The target was the antitoxin HicB from Chromatiales, possibly a single domain of it.

Target sequence: MNVNCYIYQITWSPEDDAYLGRCVEFPALSWLASTPEEALLGIRQVIADVIADLEINAESIPEPVDKKHYCKAA

Starting nanobody (VHH), numbered sequentially rather than by an antibody scheme: EVQLVESGGGLVQAGGFLRLSCELRGSNFRYSYMAWFRQAPGKEREFVAGMSYRAYYAEFVKGRFTISRDNAKSTVYLQMSSLKPEDTAIYFCARSYGNRGIPDPSSYHYWGRGTQVTVSS

Modelled complex:
């Protein structure tokens, strides 16, 4: 699954009093959650939903920036 | 296709109550950022309330409205109480993939058709 090849970042957001999940390849997207585990699961699901919509509309999907270090070799 | 289907609007007297509903169809609801906006004639669309894992409210709400969600029904609700004539507007349900741009309408990717709320004095 291509979603697992993207670069995710989980950080604490003092402004939001919550954990923030972000994805380097989709910089406008994020997900706030009460735990780092839920922030990661949430941002992954957000990205998966966006990719599904892009595929339906025949639009381009951002390529993983660093497949070598974030993706299992085929 | 992703769809947002609002219901529950209508005509009420000042001080009255309404419950708006918005069902998300064709997409994953659990990790959706759902919000209500409103637009009165001649005014810009303004944020009312939003919900992810927790609720956010515009300051003018002042405890009069409550947003909630039911994941089993893929539905977000806006319970409105102590309604005032100033609350008269078309109320729009909106969905965002990200949850950091809550007040800005440009952060929302899907919109319902809107439901009219009219509060008479």
């Amino acid at each position: 699954m291509n979603v697992n090849c993207y670069i995710y970042q989980i950080t604490w957001s003092p402004e939001d009093d919550a954990y923030l999940g972000r994805c380097v390849e989709f910089p406008a997207l994020s997900w706030l959650a009460s735990t780092p585990e839920e922030a990661l699961l949430g941002i992954r699901q957000v990205i998966a939903d966006v990719i599904a919509d892009l595929e339906i509309n025949a639009e381009s999907i951002p390529e993983p920036v660093d497949k070598k270090h974030y993706c299992k070799a085929a | 296709e992703v769809q947002l289907v609002e219901s529950g609007g209508g005509l009420v007297q000042a001080g009255g109550f309404l419950r708006l509903s918005c069902e998300l169809r064709g997409s994953n609801f659990r990790y959706s950022y759902m919000a209500w906006f409103r637009q009165a004639p001649g005014k810009e669309r303004e944020f009312v309330a939003g919900m992810s894992y927790r609720a956010y409210y515009a300051e003018f709400v002042k405890g009069r409205f409550t947003i909630s969600r039911d994941n089993a029904k893929s539905t977000v609700y806006l319970q409105m109480s102590s309604l005032k004539p100033e609350d008269t507007a078309i109320y729009f349900c909106a969905r965002s993939y990200g949850n950091r741009g809550i007040p800005d309408p440009s952060s929302y990717h899907y919109w319902g058709r809107g439901t009219q709320v009219t509060v008479s004095s």

All structures and outcomes here were computed, and none was measured.

The first mutant combined Y33R in CDR1, R54Y in CDR2, and R95N and Y97F in CDR3. The starting nanobody had no reliable placement on the target, so the old residues had no known partners. Predicted binding was about unchanged relative to the start, which remained the running best. The mutant could not be placed reliably either.

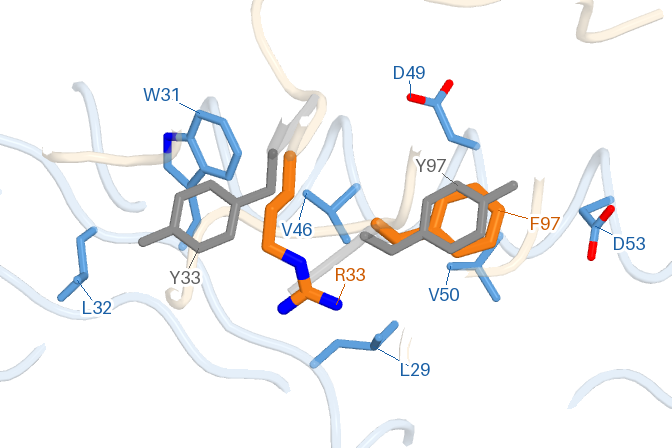
Y97F and Y33R with target Leu29, Trp31, Leu32, Val46, Asp49, Val50 and Asp53, showing old side chains in gray, new ones in orange and target residues in blue. Here and below, any dashes link polar atoms that lie close in one sampled model; the description keeps to bonds found in a majority of the models.

Y97L alone replaced an aromatic CDR3 residue, its partners still unknown, with an aliphatic one. It left the nanobody a weaker predicted binder. The pose stayed uncertain, so no particular contact explained the drop.

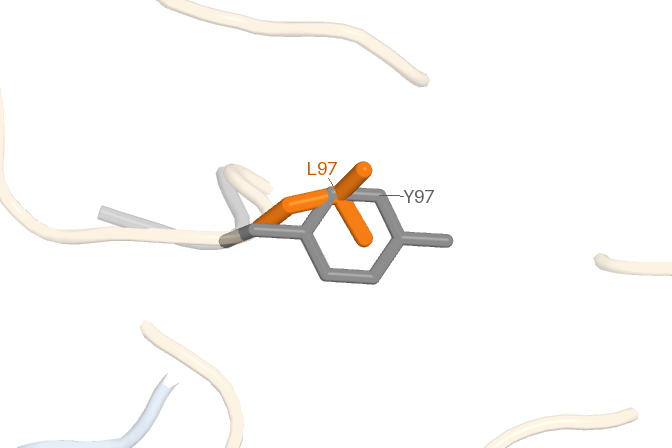
Y97L, with the old binder overlaid on the new pose and no target residue near enough to draw.

S27E and Y33P in CDR1 came with R95Y and R100N in CDR3, again at positions without assignable contacts. The set appeared to impair modelled binding and gave no dependable pose. Removing two arginines and adding a glutamate may have suited this acidic target poorly.

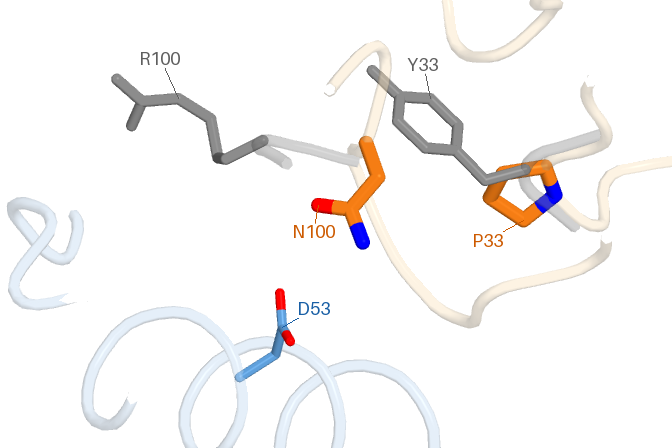
R100N and Y33P with target Asp53, the old binder overlaid on the new pose.

Y97W and R100P changed two CDR3 residues whose partners were likewise unresolved. Predicted binding weakened relative to the running best. The placement remained too uncertain to show whether the larger ring, the lost charge or the rigid proline mattered.

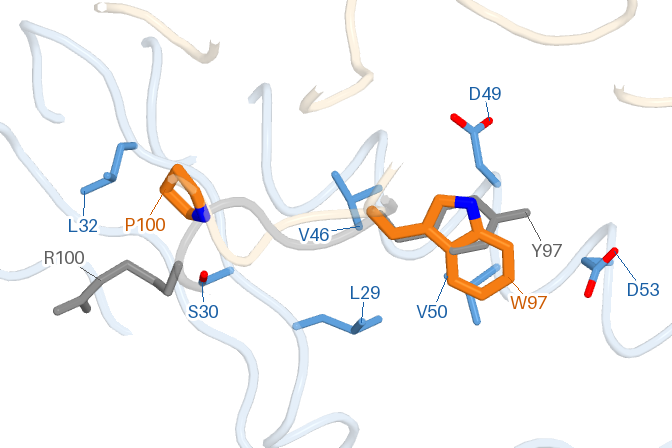
Y97W and R100P with target Leu29, Ser30, Leu32, Val46, Asp49, Val50 and Asp53.

R30K, Y31R and Y33W in CDR1 were combined with I102S in CDR3, none of the old residues having established contacts. They left the nanobody a far stronger predicted binder, and all four were carried forward in the new running best. A well-defined pose emerged, in which binder Arg31 lay against target Trp31 and Gln45 and formed a salt bridge with Asp49. Arginine plausibly suited that spot because it can lie along an aromatic ring while presenting its charge to an acid. Binder Lys30, Trp33 and Ser102 made no consistent contact, but could have shaped the loops, so no single swap could be credited.

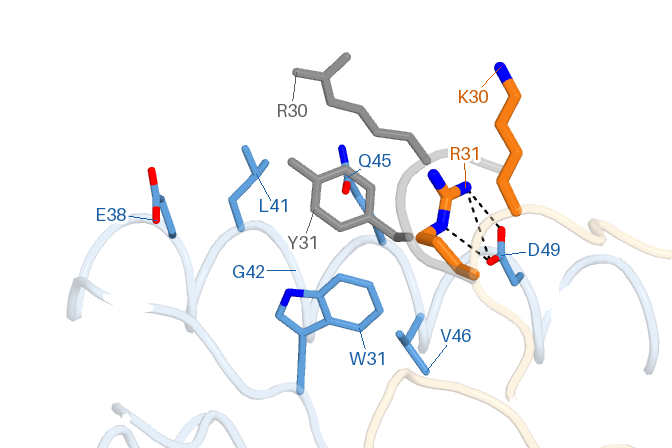
Y31R and R30K with target residues including Trp31, Gln45, Val46 and Asp49.

S27G in CDR1 was paired with H109D in CDR3. Binder Ser27 had hydrogen-bonded to target Asp53, while His109 had only grazed target Leu29. The pair appeared to impair modelled binding severely. Neither new residue held a contact, and binder Val2, Arg95 and Tyr97 also lost their packing or salt bridge with Asp53. Binder Arg31 gained packing on target Val46, and binder Tyr53 on target Ala18 and Leu32, but this did not compensate. The nanobody seemed to have shifted away from Asp53, suggesting that this acid was an important anchor.

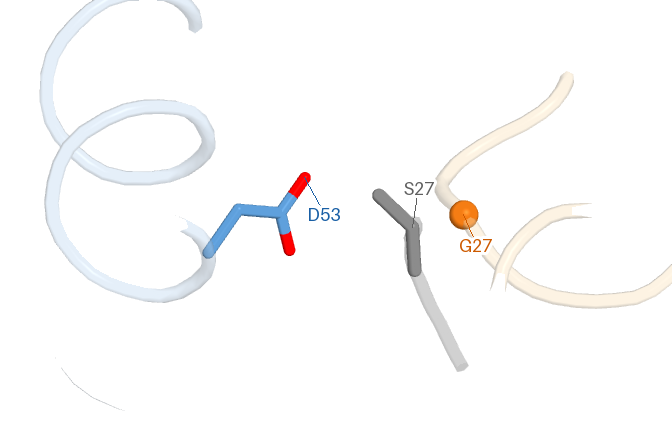
S27G with target Asp53.

G26L and R31H both fell in CDR1. Binder Gly26 had brushed target Asp53 and Ile56, and Arg31 had held Trp31, Gln45 and Asp49. Predicted binding dropped far below that of the running best, and the defined pose disappeared. Histidine is shorter than arginine and mostly neutral, so it probably could not keep the Asp49 salt bridge, although the leucine may have contributed.

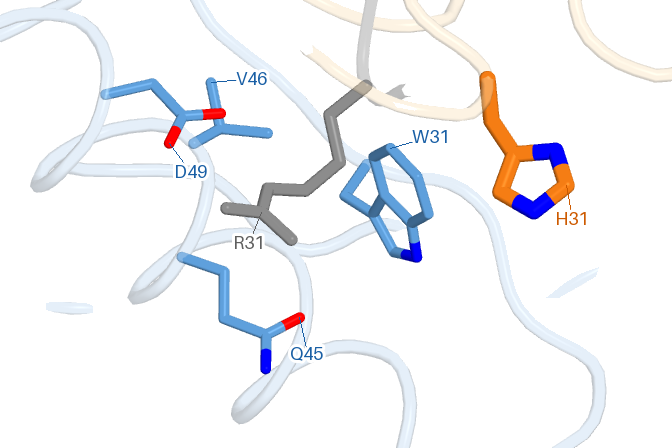
R31H with target Trp31, Gln45, Val46 and Asp49, the mutant overlaid on the earlier pose.

Another mutant put R31H with S27N, changing the arginine that bridged to target Asp49 and the serine that bonded to Asp53. This left the nanobody a much weaker predicted binder, with no trustworthy placement. The shared R31H swap pointed to binder Arg31 as important, though it was never tested alone.

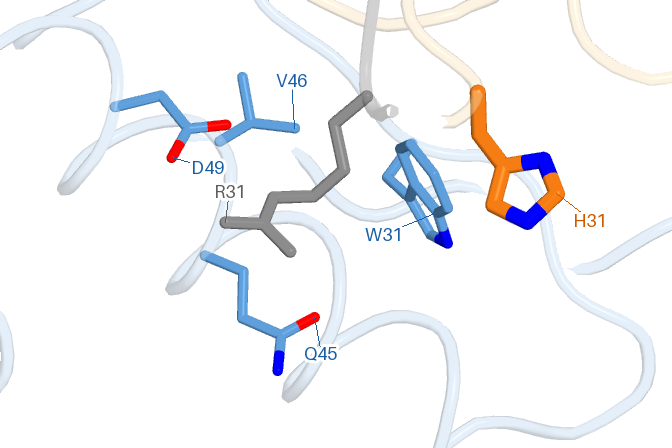
R31H overlaid on the earlier pose, with target Trp31, Gln45, Val46 and Asp49.

N28S in CDR1 came with G98L in CDR3. Binder Asn28 had rested against target Asp49, and Gly98 had lightly touched Ser30, Trp31 and Val46. The swaps appeared to impair modelled binding greatly, and the pose became uncertain. A leucine may not have fitted where glycine approached the target so closely, and serine may have been too short to reach Asp49.

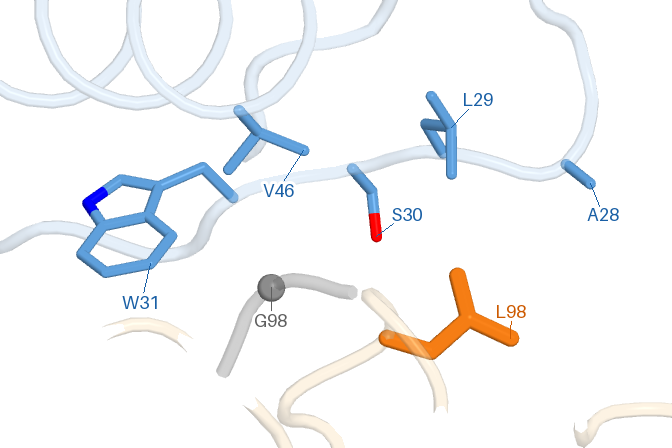
G98L with target Ala28, Leu29, Ser30, Trp31 and Val46, the mutant overlaid on the earlier pose.

G26H and N28Q changed the CDR1 glycine that skimmed target Asp53 and Ile56 and the asparagine that lay against Asp49. Predicted binding improved, and this mutant became the running best. Binder His26 and Gln28 kept much the same contacts as their predecessors, while binder Tyr110 gained a hydrogen bond to target Asn57. The longer glutamine may have met Asp49 more comfortably, but the contacts did not clearly account for the gain.

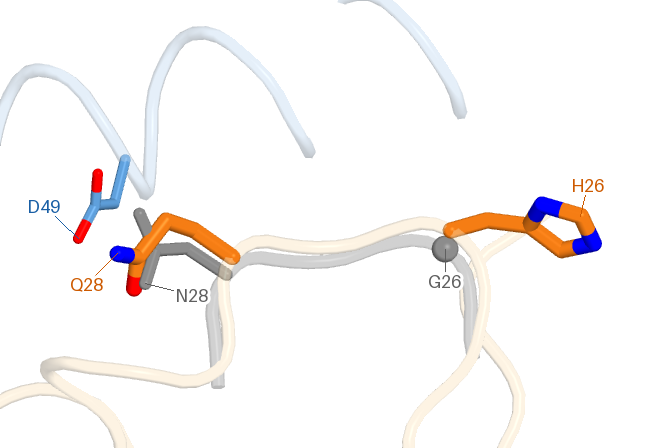
G26H and N28Q with target Asp49.

Y110D alone replaced the binder tyrosine that hydrogen-bonded to Asn57 on the target helix. It left the nanobody a stronger predicted binder and was kept in the running best. Asp110 made no lasting contact with the target, so the Asn57 bond was evidently dispensable. Contacts at this position did not explain the improvement.

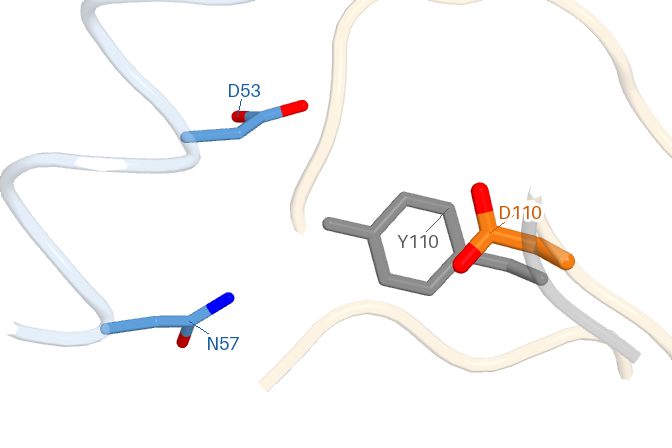
Y110D with target Asp53 and Asn57.

S27T was combined with G98L. Binder Ser27 had bonded to target Asp53, and Gly98 had sat just within reach of Ser30, Trp31 and Val46. The pair appeared to impair modelled binding sharply, leaving no clear pose. Threonine retains a hydroxyl and G98L had already featured in a large loss, so crowding at binder position 98 was the likelier cause, though the threonine's extra methyl could not be excluded.

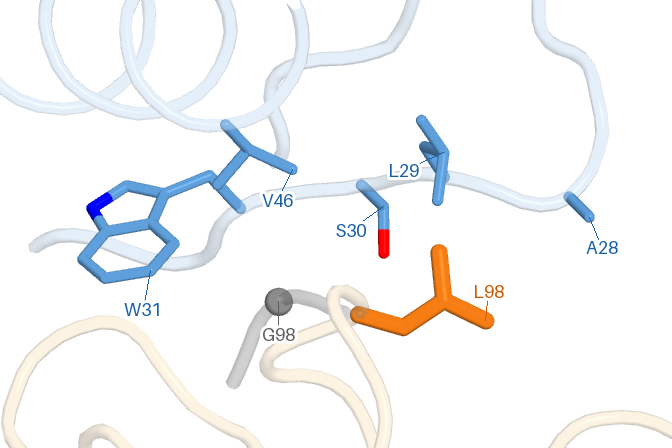
G98L with target Ala28, Leu29, Ser30, Trp31 and Val46.

H26K and R31N in CDR1 were joined by Y97K and N99W in CDR3. Binder His26 had grazed target Asp53, and Arg31 had engaged Trp31, Gln45 and Asp49. Binder Tyr97 had covered target Asp49, Val50 and Asp53, hydrogen-bonding to the last. Binder Asn99 had nestled against target Trp31 and Leu32 and bonded to the Leu32 backbone. Predicted binding weakened greatly relative to the running best, and the nanobody lost its defined position. The added lysines apparently could not replace side chains fitted to both the helix and the strand.

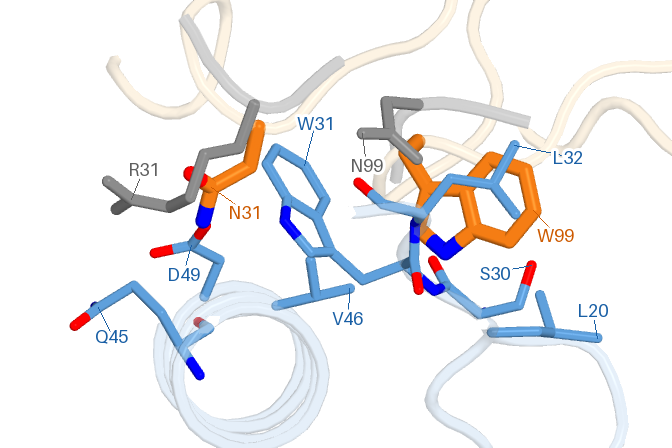
N99W and R31N with target residues including Trp31, Leu32, Gln45 and Asp49, the mutant overlaid on the earlier pose.

Q28R in CDR1 came with R95V, Y97F and R100Y in CDR3. In the running best, binder Gln28 had packed against and hydrogen-bonded to target Asp49, Arg95 had formed a salt bridge with Asp53, and Tyr97 had bonded to the same acid. Binder Arg100 had paired with target Asp16 and lain across Leu20 and Leu32, close to the like-charged Arg22. The swaps left a far weaker predicted binder without a reliable pose. Losing the arginines and the tyrosine hydroxyl probably cost more than any relief from repulsion by Arg22.

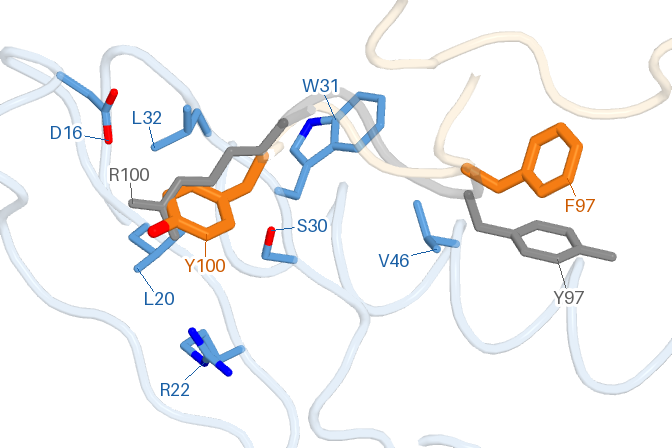
R100Y and Y97F with target residues including Asp16, Leu20, Arg22 and Leu32.

R95Q and Y97W changed the CDR3 arginine that bridged to target Asp53 and the tyrosine that bonded to it while covering Asp49 and Val50. They appeared to impair modelled binding heavily, and no firm pose remained. Glutamine lacks the charge, and tryptophan is bulkier and has no hydroxyl, so both probably served Asp53 less well.

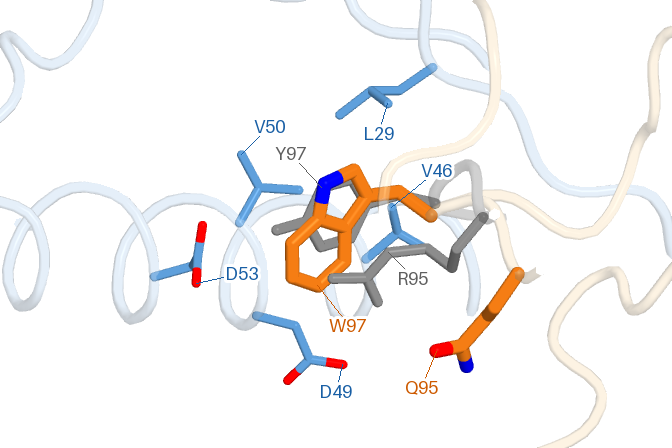
Y97W and R95Q with target Leu29, Val46, Asp49, Val50 and Asp53.

G101Y alone replaced a CDR3 glycine that had no consistent target contact. Predicted binding fell far below that of the running best. Tyr101 made no steady contact either, so direct interactions did not explain the loss. Glycine may have allowed a backbone shape that positioned the neighbouring Asn99 and Arg100.

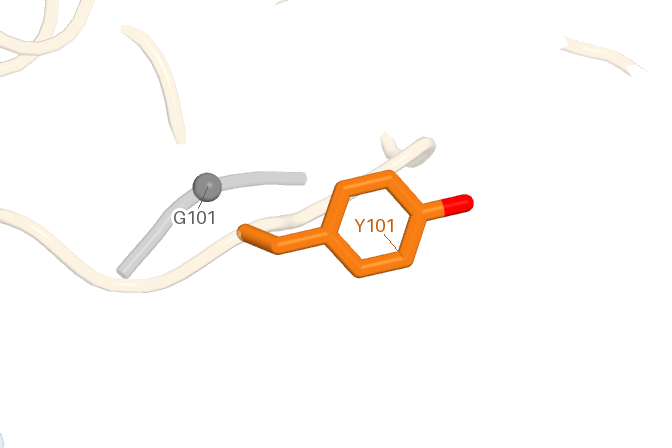
G101Y, with no target residue near enough to draw.

The best design overall was the Y110D mutant, carrying G26H, N28Q, R30K, Y31R, Y33W, I102S and Y110D. It had a confidently modelled interface and was predicted to bind far better than the start.

Final sequence: EVQLVESGGGLVQAGGFLRLSCELRHSQFKRSWMAWFRQAPGKEREFVAGMSYRAYYAEFVKGRFTISRDNAKSTVYLQMSSLKPEDTAIYFCARSYGNRGSPDPSSYHDWGRGTQVTVSS

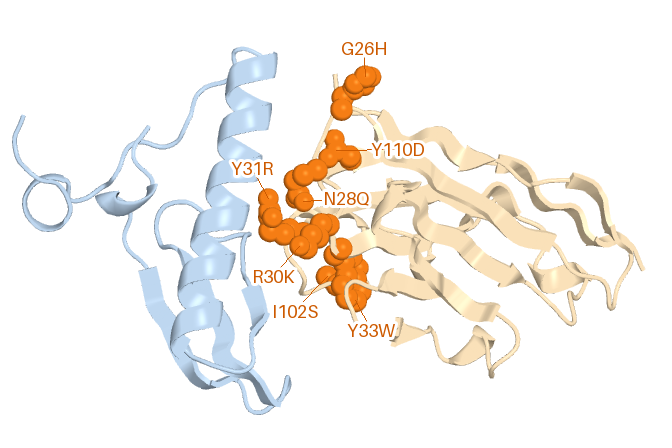
The whole final complex, with the target in pale blue, the binder in pale orange and side chains that differ from the start as orange spheres.

The predictions favored a binder that met the target's helical acids with positive charges and hydrogen-bond donors. Target Asp49 took the charge of binder Arg31, which also lay against target Trp31 and Gln45, and the amide of binder Gln28. Target Asp53 took the charge of binder Arg95 and the hydroxyls of Ser27 and Tyr97, whose ring covered target Val50. On the strand side, the favored design had a compact amide, binder Asn99, at the target Leu32 backbone, and a long cation, binder Arg100, crossing target Leu20 and Leu32 to reach Asp16.

The predictions argued against bulk at binder Gly98 or Gly101, shorter uncharged replacements for Arg31, and stripping Asp53 of its partners, whereas a bond to target Asn57 was unnecessary. Apart from those at binder positions 101 and 110, these preferences rested largely on modelled contacts and swaps made in combination.